# Design review: a 75-residue minibinder against a bacterial GrpB family protein

Target, a bacterial GrpB family protein: MPMQVRVVAYDPAWKNDFEAERANIACALQDIVVCLHHIGSTAVPGIFAKPIIDILLVVDDTLRLDDMSSAMEQLGYEVMGEFGIPGRRYFRKDNSAGIRIRHVHAFASGSTNIERHLAFRDYLIAHPMKAQAYGQLKQRLAREHPHDMQAYVDGKDLFVKEHEAKAMYWRAACW

Starting binder: MMTPEQREAIERLQRRNPRLAERFLRRYERRPRDPIQRRLFAAFFALLMNGDFEEAKDFFFEPGMGEDDDLVIWD

This is the structural model for those sequences.
């Protein structure tokens, strides 16, 4: 059965969902956690998004995180390793109905991928018209391609690549 | 390194779905020593060599293998 592309209106409960998951992860991983950030479209108020909470986990050492794989599994996460991004540890969780609800992207302190994610999030928060345009693009793609994840991903590539570059430039110029 | 059978399967994919072939090759060229990712690549090649191109497409995006290596996508 083909995957269904689902994009929904911003839900303020996503903040509470993130905070609950942040608390669980911090408790399970203890002192290896440097910080946990809410990232992705669910972290941008007012934006249309797939209803999956993306979490950026900053650790002091990804090798120490590897030793804690069972703790992440006990929280319901599947351990995915780097999964195509060097230096990342990727974890994903489905609810009891098999629907994806959480992604965790972990990096060691100092990774440039930390700044890439935060800059993109913060840029969209600071530029509501760009955030609205992105949400509308995603909503249109989901309506046009409700069973074609490739078409959805392909359709947003140019926007994401352009605005990541702008976000990195903006972040460096502002602070 | 790709075997000749794998290369032929990718060439068939490129004719049918060039964007998917491009996405897979970017990930394959960055192939880490990660055992999970190696198993996913092997499963993807098996679908292609059987001619199951629509199932290979679904497989690529369902396990999350379809995230762009040049940008961490948080959808």
């Amino acid at each position: 059965m083909p995957m269904q592309v689902r994009v929904v209106a911003y839900d303020p409960a996503w903040k509470n969902d993130f905070e609950a998951e942040r608390a669980n992860i911090a408790c399970a991983l203890q002192d290896i956690v440097v910080c946990l950030h809410h990232i992705g479209s669910t972290a941008v108020p007012g934006i249309f998004a797939k209803p999956i909470i993306d979490i950026l986990l900053v650790v002091d050492d990804t090798l120490r995180l590897d030793d804690m794989s069972s703790a992440m599994e006990q929280l319901g996460y599947e351990v995915m390793g780097e999964f195509g991004i060097p230096g990342r540890r990727y974890f994903r969780k489905d609810n009891s109905a098999g629907i994806r609800i959480r992604h965790v992207h972990a990096f060691a302190s100092g990774s440039t991928n930390i700044e890439r994610h935060l800059a993109f999030r913060d840029y969209l928060i600071a530029h509501p018209m760009k955030a609205q345009a992105y949400g509308q693009l995603k909503q249109r793609l989901a309506r046009e391609h409700p069973h074609d994840m490739q078409a959805y991903v392909d359709g947003k590539d140019l926007f994401v690549k352009e605005h990541e570059a702008k976000a990195m430039y903006w972040r460096a110029a502002c602070w | 390194m790709m075997t000749p059978e794998q290369r032929e399967a990718i060439e068939r994919l490129q004719r049918r779905n060039p964007r998917l072939a491009e996405r897979f090759l970017r990930r394959y060229e960055r192939r880490p020593r990660d055992p999970i990712q190696r198993r996913l690549f092997a499963a993807f090649f098996a679908l292609l060599m059987n001619g199951d191109f629509e199932e290979a497409k679904d497989f690529f995006f369902e396990p999350g293998m379809g995230e762009d290596d040049d940008l961490v996508i948080w959808d």

The site on the target combines several surfaces. One helical stretch is acidic, with Asp148, Asp154 and Asp157 close to Gln150. A loop presents Phe83 and Gly84, and nearby strands and helices contribute the basic Arg88, Arg92 and Arg116. Lys50 and Lys156 form another basic patch.

The starting binder meets the acidic stretch with its own Arg19, Arg23 and Lys57. Its Gln37 and Leu40 lie against the target's Phe83, and its C-terminal Asp75 pairs with the target's Lys156. Every structure and outcome below is computed, not measured, so experiments could disagree.

## 1. Gln37Ala

This variant makes one change, Gln37Ala in helix 3, and its predicted affinity falls. In the incumbent, Gln37 packs against the target's Phe83 and its side chain hydrogen-bonds to the backbone of Gly84. Alanine is too short and nonpolar to replace that bond, which may explain the loss, though the model gives no reliable pose for it. The starting binder remains the incumbent.

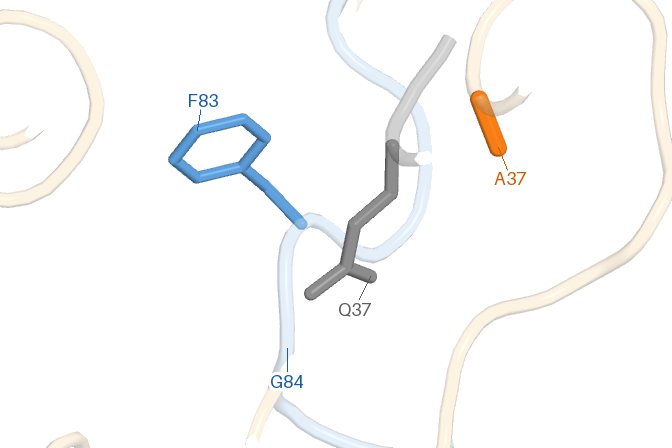
Gln37Ala near the target's Phe83 and Gly84, with the old side chain in gray, the new one in orange and target residues in blue. These views use one predicted model apiece and draw its polar contacts as dashes; the text follows the consensus of the predictions, so the two can differ.

## 2. Val72His

The change is Val72His, in helix 5, and the variant outperforms the incumbent in silico. Val72 packs on the target's His105 and His117. The whole pose then shifts, and His72 lies only lightly against the target's Asp54, Tyr90, His103 and His105. Binder Glu67 trades its salt bridge with Arg88 for a backbone hydrogen bond to that residue, a side-chain bond to Tyr90 and packing on Phe83, while Leu71 loses Glu164. A polar ring plausibly suits these polar neighbors better than valine, but the shift blurs the cause. Val72His is carried forward.

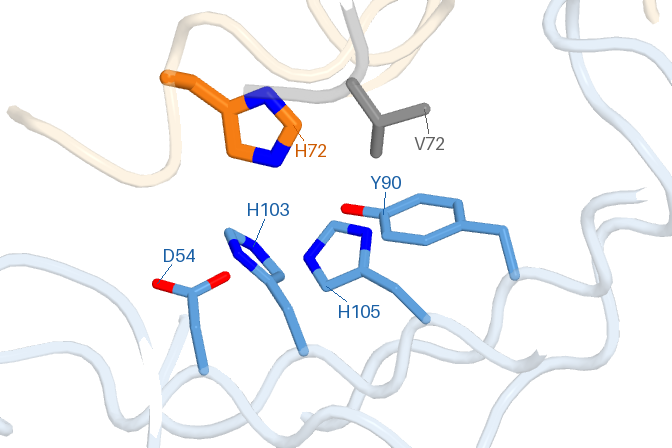
Val72His near the target's Asp54, Tyr90, His103 and His105, with the old binder laid onto the new pose.

## 3. Gln37Ala, Leu48Val and Pro63Ala

Three changes arrive together: Gln37Ala and Leu48Val in helix 3, and Pro63Ala in helix 4. Predicted affinity is higher than the incumbent's. In the shifted pose Gln37 only packs on the target's Phe83, with no bond to Gly84, so alanine has less to lose here; it touches Phe83 lightly. Residue 48 has no steady target contact before or after. Ala63 makes a backbone hydrogen bond to the target's Arg92, where Pro63 had only slight contact, and binder Leu71 gains packing on Val160 and Lys161. The gain can't be assigned to any one change. All three are carried forward.

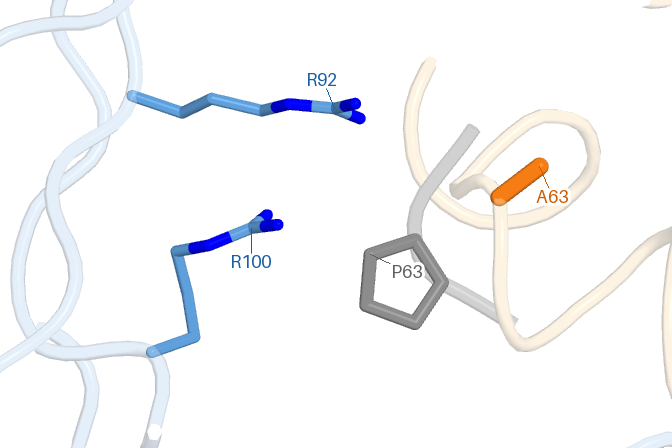
Pro63Ala near the target's Arg92 and Arg100.

## 4. Arg19Gln, Lys57Gln and Asp75Ile

This variant combines Arg19Gln in helix 2, Lys57Gln in helix 4 and Asp75Ile at the C-terminus. It is far inferior by the score. In the incumbent, Arg19 pairs with the target's Asp154, Lys57 pairs with Asp148 and packs on Gln150, and Asp75 bridges Lys50 and Lys156. Asp75 also bonds through its backbone to Lys138 and Tyr152. All three changes remove a charge that faces its opposite, a likely cause, but the model finds no dependable pose and the shares can't be separated. The incumbent stands.

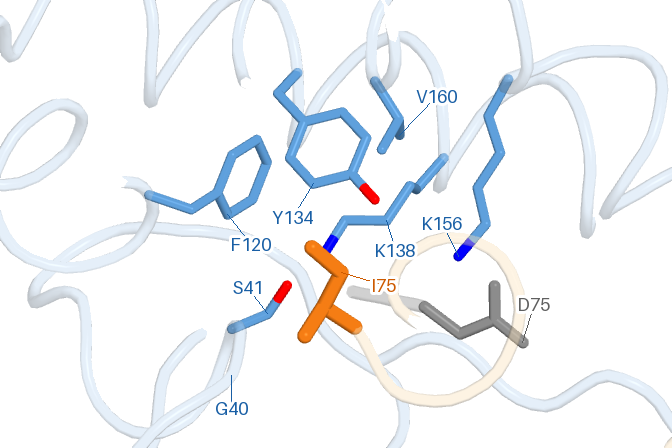
Asp75Ile near the target's Gly40, Ser41, Phe120, Tyr134, Lys138, Lys156 and Val160.

## 5. Asp70Trp

Here Asp70Trp replaces a small acid in helix 5 with a large aromatic, and predicted affinity is lower. Asp70 forms a salt bridge with the target's Arg116. Trp70 packs on Ile85, Arg116 and His117 instead, so the contact area is there but the charge pairing is gone. The likely problem is that the ring gives no polar bond in exchange. The incumbent is unchanged.

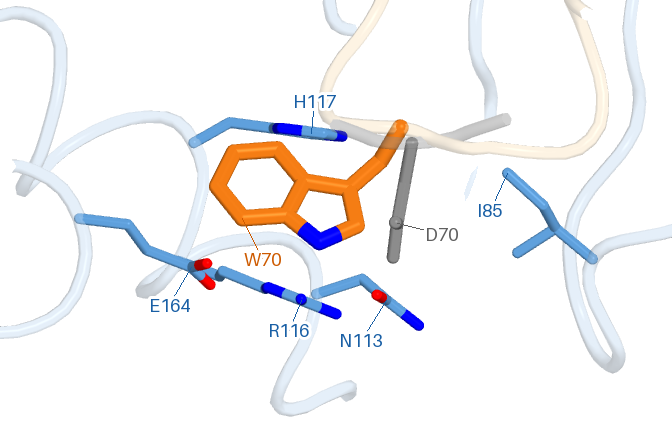
Asp70Trp near the target's Ile85, Asn113, Arg116, His117 and Glu164.

## 6. Arg31Asn

The change is Arg31Asn, in the loop after helix 2. The variant is superior by the score. Arg31 makes a salt bridge with the target's Glu82 and packs on Pro86, whereas Asn31 has no steady target contact. Elsewhere, binder Arg27 gains packing on Gly84 and Trp74 gains packing on Val44, while Arg23 loses a salt bridge with Asp157. These contacts don't clearly explain a gain; the Glu82 pairing may simply be worth little. Arg31Asn is carried forward.

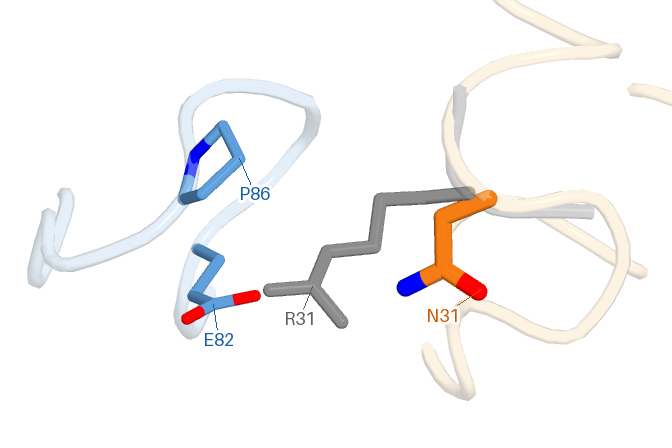
Arg31Asn near the target's Glu82 and Pro86.

## 7. Leu20Ser

Leu20Ser, in helix 2, makes predicted affinity fall sharply. Leu20 only grazes the target's Gln150, while Ser20 hydrogen-bonds to it, so the direct contact looks better on paper. Meanwhile binder Arg27 loses its packing on Gly84, and Arg30 loses its side-chain bond to that residue's backbone. Leucine's nonpolar bulk may matter more for holding the binder's own helices in place than for touching the target. The incumbent stands.

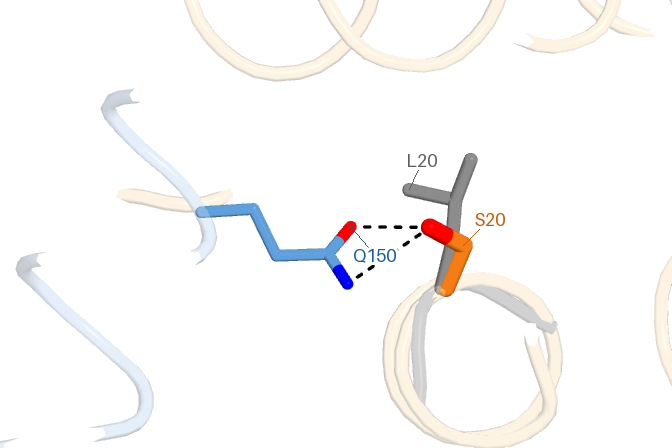
Leu20Ser near the target's Gln150.

## 8. Arg19Lys, Leu20Glu and Asp70Ser

Two changes fall in helix 2, Arg19Lys and Leu20Glu, and one in helix 5, Asp70Ser. Together they underperform the incumbent in silico by a wide margin. Arg19 now pairs with both Asp154 and Asp157 of the target, and Asp70 pairs with Arg116 while packing on His117 and sitting uncomfortably near the like-charged Glu164. Lysine keeps the positive charge at 19, so the swap of nonpolar Leu20 for an acid is a more natural suspect, but nothing here isolates it and the pose is unreliable. No change is kept.

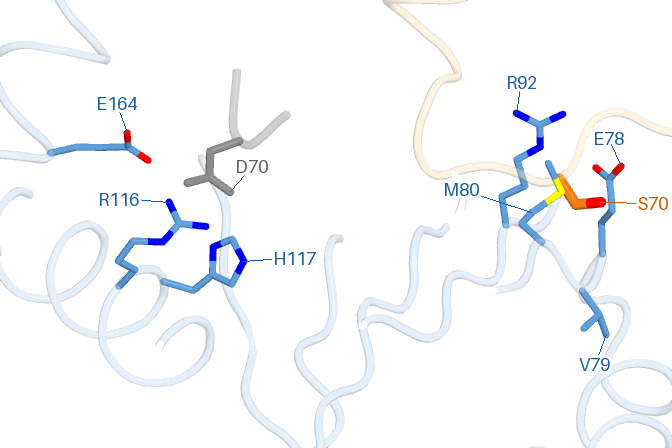
Asp70Ser near the target's Glu78, Val79, Met80, Arg92, Arg116, His117 and Glu164, with the variant laid onto the earlier design's pose.

## 9. Leu20Gln, Lys57Tyr and Asp70Tyr

The trio is Leu20Gln in helix 2, Lys57Tyr in helix 4 and Asp70Tyr in helix 5, and its predicted affinity is far lower. The incumbent's Lys57 pairs with the target's Asp148 and packs on Gln150; its Asp70 pairs with Arg116. Tyrosine can fill space at either position but brings no charge, which may contribute. The modelled pose is too uncertain to divide the blame. The incumbent remains.

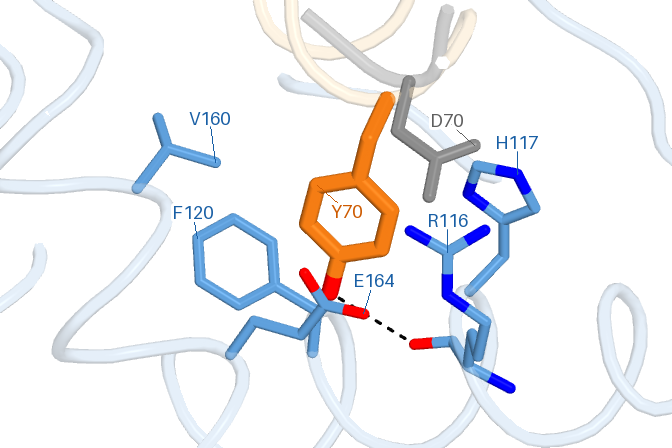
Asp70Tyr near the target's Arg116, His117, Phe120, Val160 and Glu164.

## 10. Lys57Asn

Lys57Asn tests helix 4 alone, and the variant is inferior by a large margin in the score. Lys57 forms a salt bridge with the target's Asp148 and packs on Gln150. Asn57 is shorter and uncharged, and keeps only a slight touch on Gln150; binder Arg27 also loses Gly84. Losing the positive charge opposite Asp148 is the simplest explanation. The incumbent is retained.

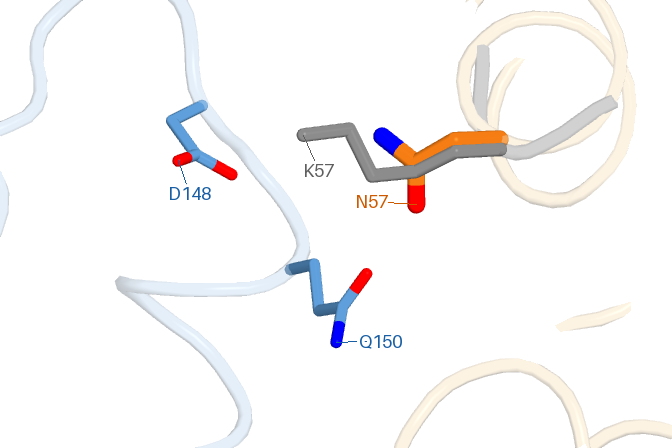
Lys57Asn near the target's Asp148 and Gln150.

## 11. Arg23Glu, Asp68Glu and Leu71Phe

This variant joins Arg23Glu in helix 2, Asp68Glu in a loop and Leu71Phe in helix 5. Predicted affinity falls steeply. In the incumbent, Arg23 pairs with the target's Asp154, Asp68 packs on Gly84, and Leu71 packs on Asp157 and Val160 with a backbone bond to Lys156. Arg23Glu puts an acid where a base faced an acid, so repulsion is likely. Still, the pose is not trustworthy and the other two changes may share the loss. The incumbent stands.

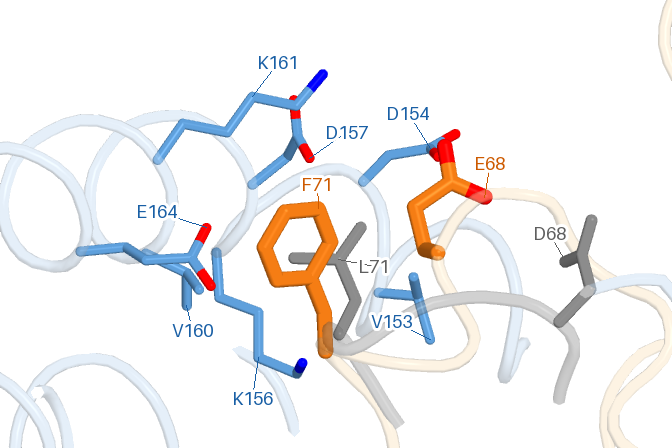
Leu71Phe and Asp68Glu near the target's Val153, Asp154, Lys156, Asp157, Val160, Lys161 and Glu164.

## 12. Leu20Phe, Arg23Glu and Ala63Ile

Leu20Phe and Arg23Glu sit in helix 2, and Ala63Ile in helix 4. The combination is far worse than the incumbent in predicted affinity. Phe20 grazes the target's Gln150 much as Leu20 does, and Ile63 makes a backbone bond to Arg92. Glu23 packs on Gln150 but gives up the salt bridge with Asp154. Binder Asn17 loses its bond to Gln150 and Arg19 its pairing with Asp157, while small gains at Asn31, Phe61 and Asp68 don't compensate. The reversed charge at 23 is a plausible contributor, not a proven one. Nothing is carried forward.

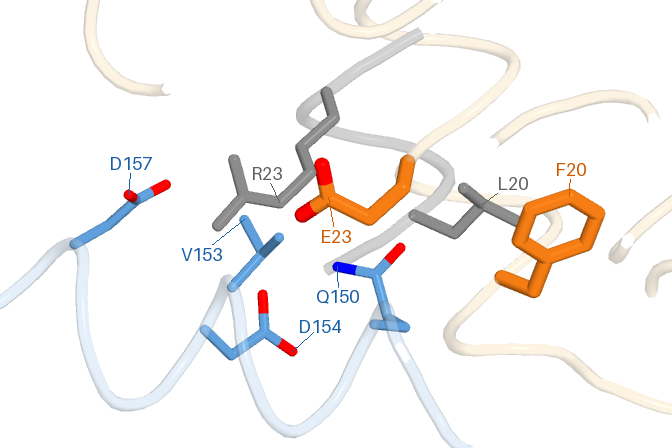
Arg23Glu and Leu20Phe near the target's Gln150, Val153, Asp154 and Asp157.

## 13. Arg27Phe, Arg30Ala and Asp34Ser

Two arginines in helix 2 and an acid in the following loop are replaced: Arg27Phe, Arg30Ala and Asp34Ser. Predicted affinity is essentially level with the incumbent's. Phe27 still packs on the target's Phe83 but leaves Gly84. Ala30 keeps Gly84 while losing Pro86 and a side-chain bond to the Gly84 backbone, and Ser34 loses a faint contact. Binder Asn31 now packs on Phe83 and bonds to the Gly84 backbone, which may offset the losses. With no gain, the incumbent stays.

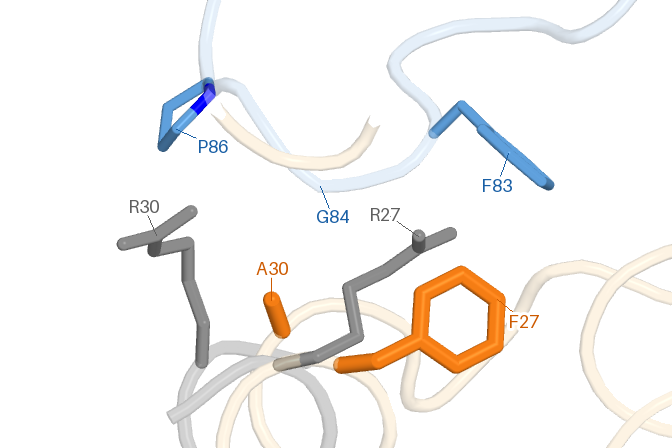
Arg27Phe and Arg30Ala near the target's Phe83, Gly84 and Pro86.

## 14. Asp70Thr

Asp70Thr revisits helix 5 alone, and the score hardly moves. Asp70's salt bridge with the target's Arg116 gives way to hydrogen bonds from Thr70 to Arg116 and Glu164, and packing on His117 and Glu164 persists. Losing a charge pair while easing the repulsion from Glu164 may roughly balance. The incumbent is kept.

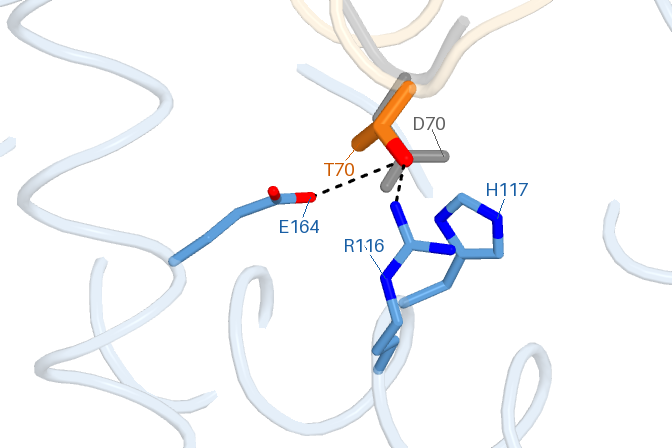
Asp70Thr near the target's Arg116, His117 and Glu164.

## 15. Asn17Asp, Lys57Met and Asp70Phe

The changes are Asn17Asp in a loop, Lys57Met in helix 4 and Asp70Phe in helix 5. The variant underperforms severely in silico. Asp17 keeps the bond to the target's Gln150. Met57 packs on Met149 and Gln150 but can't pair with Asp148, and Phe70 packs widely, reaching Phe120 and Val160, without Asp70's salt bridge to Arg116. The pose shifts: binder Arg19 swaps Asp157 for Asp148, and Arg27 leaves Phe83 and Gly84. Extra nonpolar contact apparently doesn't repay the lost charges, though the causes remain mixed. The incumbent stands.

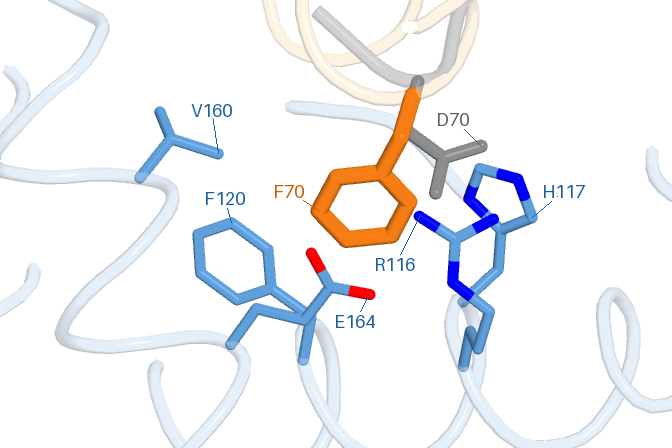
Asp70Phe near the target's Arg116, His117, Phe120, Val160 and Glu164.

## 16. Asp70Gln

With Asp70Gln alone, predicted affinity is about equal to the incumbent's. Gln70 gives up the salt bridge with the target's Arg116 but packs on that residue, and it hydrogen-bonds to Asn113 and His117. An uncharged polar side chain seems able to replace the acid here. Without an improvement, Asp70 stays.

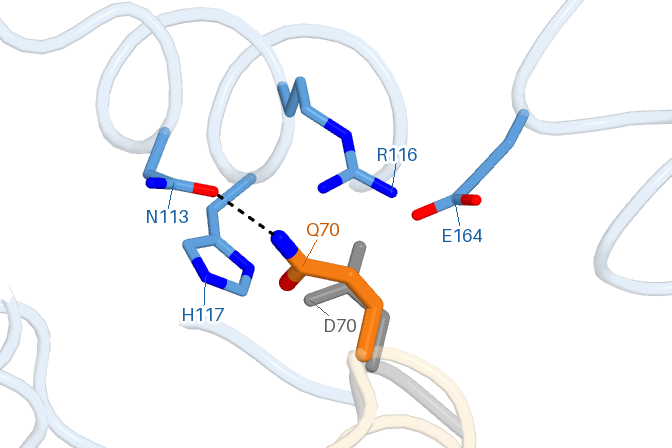
Asp70Gln near the target's Asn113, Arg116, His117 and Glu164.

## 17. Leu20Glu

Leu20Glu stands alone in helix 2, and its predicted affinity drops heavily. Leu20 barely meets the target's Gln150, so lost contact can't account for much. A charge in place of a nonpolar side chain may disturb the binder itself, but the model offers no firm pose to check this. The incumbent is unchanged.

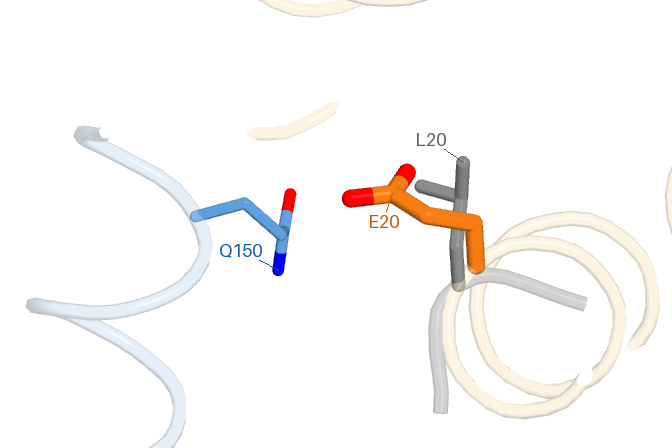
Leu20Glu near the target's Gln150.

## 18. Arg27Ile

The change is Arg27Ile in helix 2, and by the score it matches the incumbent. Ile27 keeps the packing on the target's Phe83 and loses Gly84. Around it, the binder's Arg23 gains a salt bridge with Asp157 as Arg19 loses one, and Asn31 bonds to the Gly84 backbone. Nonpolar contact with Phe83 probably suffices at this position. Arg27 stays.

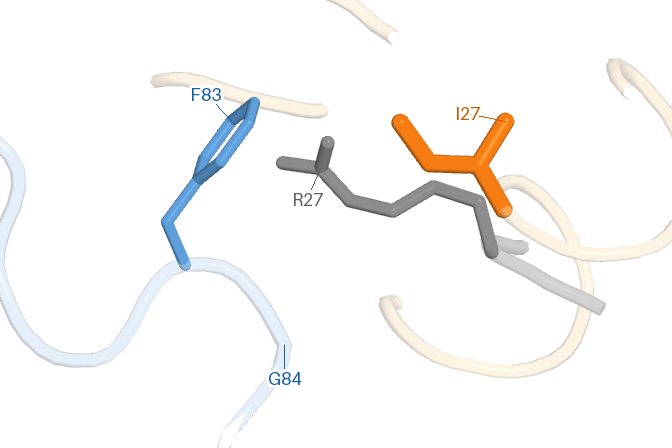
Arg27Ile near the target's Phe83 and Gly84.

## The best design and what this target wants

The best design is the variant from section 6. It carries Arg31Asn, Gln37Ala, Leu48Val, Pro63Ala and Val72His, and its predicted affinity is far higher than the starting binder's.

Final binder: MMTPEQREAIERLQRRNPRLAERFLRRYERNPRDPIARRLFAAFFALVMNGDFEEAKDFFFEAGMGEDDDLHIWD

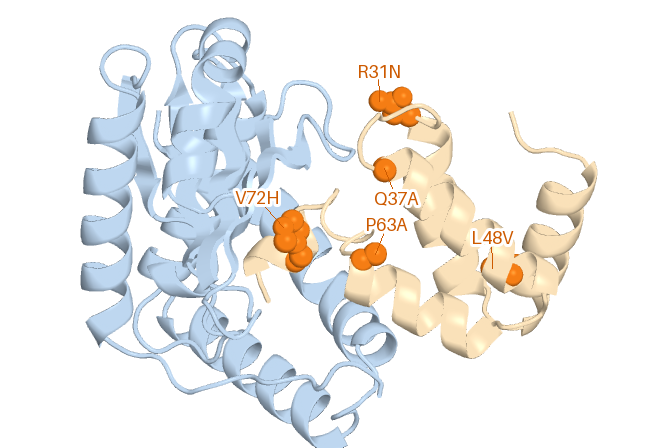
The whole final complex, with the target in pale blue, the binder in pale orange and the side chains that differ from the start as orange spheres.

The predictions favor positive charge against the target's acidic stretch. Lys57, facing Asp148, has the clearest support: asparagine alone is costly, and every combination that removes the lysine also loses. Arg19 and Arg23 fit the same pattern opposite Asp154 and Asp157, but they were changed only in company.

Position 20 favors leucine. Serine and glutamate each fail alone, and glutamine and phenylalanine appear only in losing combinations. Its faint target contact suggests a role within the binder.

Position 70 calls for a modest polar side chain near Arg116 and His117. Aspartate, threonine and glutamine score alike, while tryptophan does worse; phenylalanine and tyrosine were seen only in losing mixtures.

Around Phe83 the predictions are more forgiving. Position 27 accepts arginine or isoleucine, and phenylalanine is tolerated alongside other changes. Alanine at 37 loses in the original pose yet belongs to a winning trio after the shift, so its value depends on context. Asparagine at 31 and histidine at 72 are both favored over the original residues.

At the C-terminus, Trp74 fills a pocket lined by Val44, Phe120, Leu124 and Tyr134, and Asp75 pairs with Lys50 and Lys156. Both look worth keeping, although Trp74 was never varied and Asp75 only in a group. The predictions advise most strongly against removing the charge at 57, placing polar or acidic groups at 20, and trading polar bonds for aromatic bulk at 70.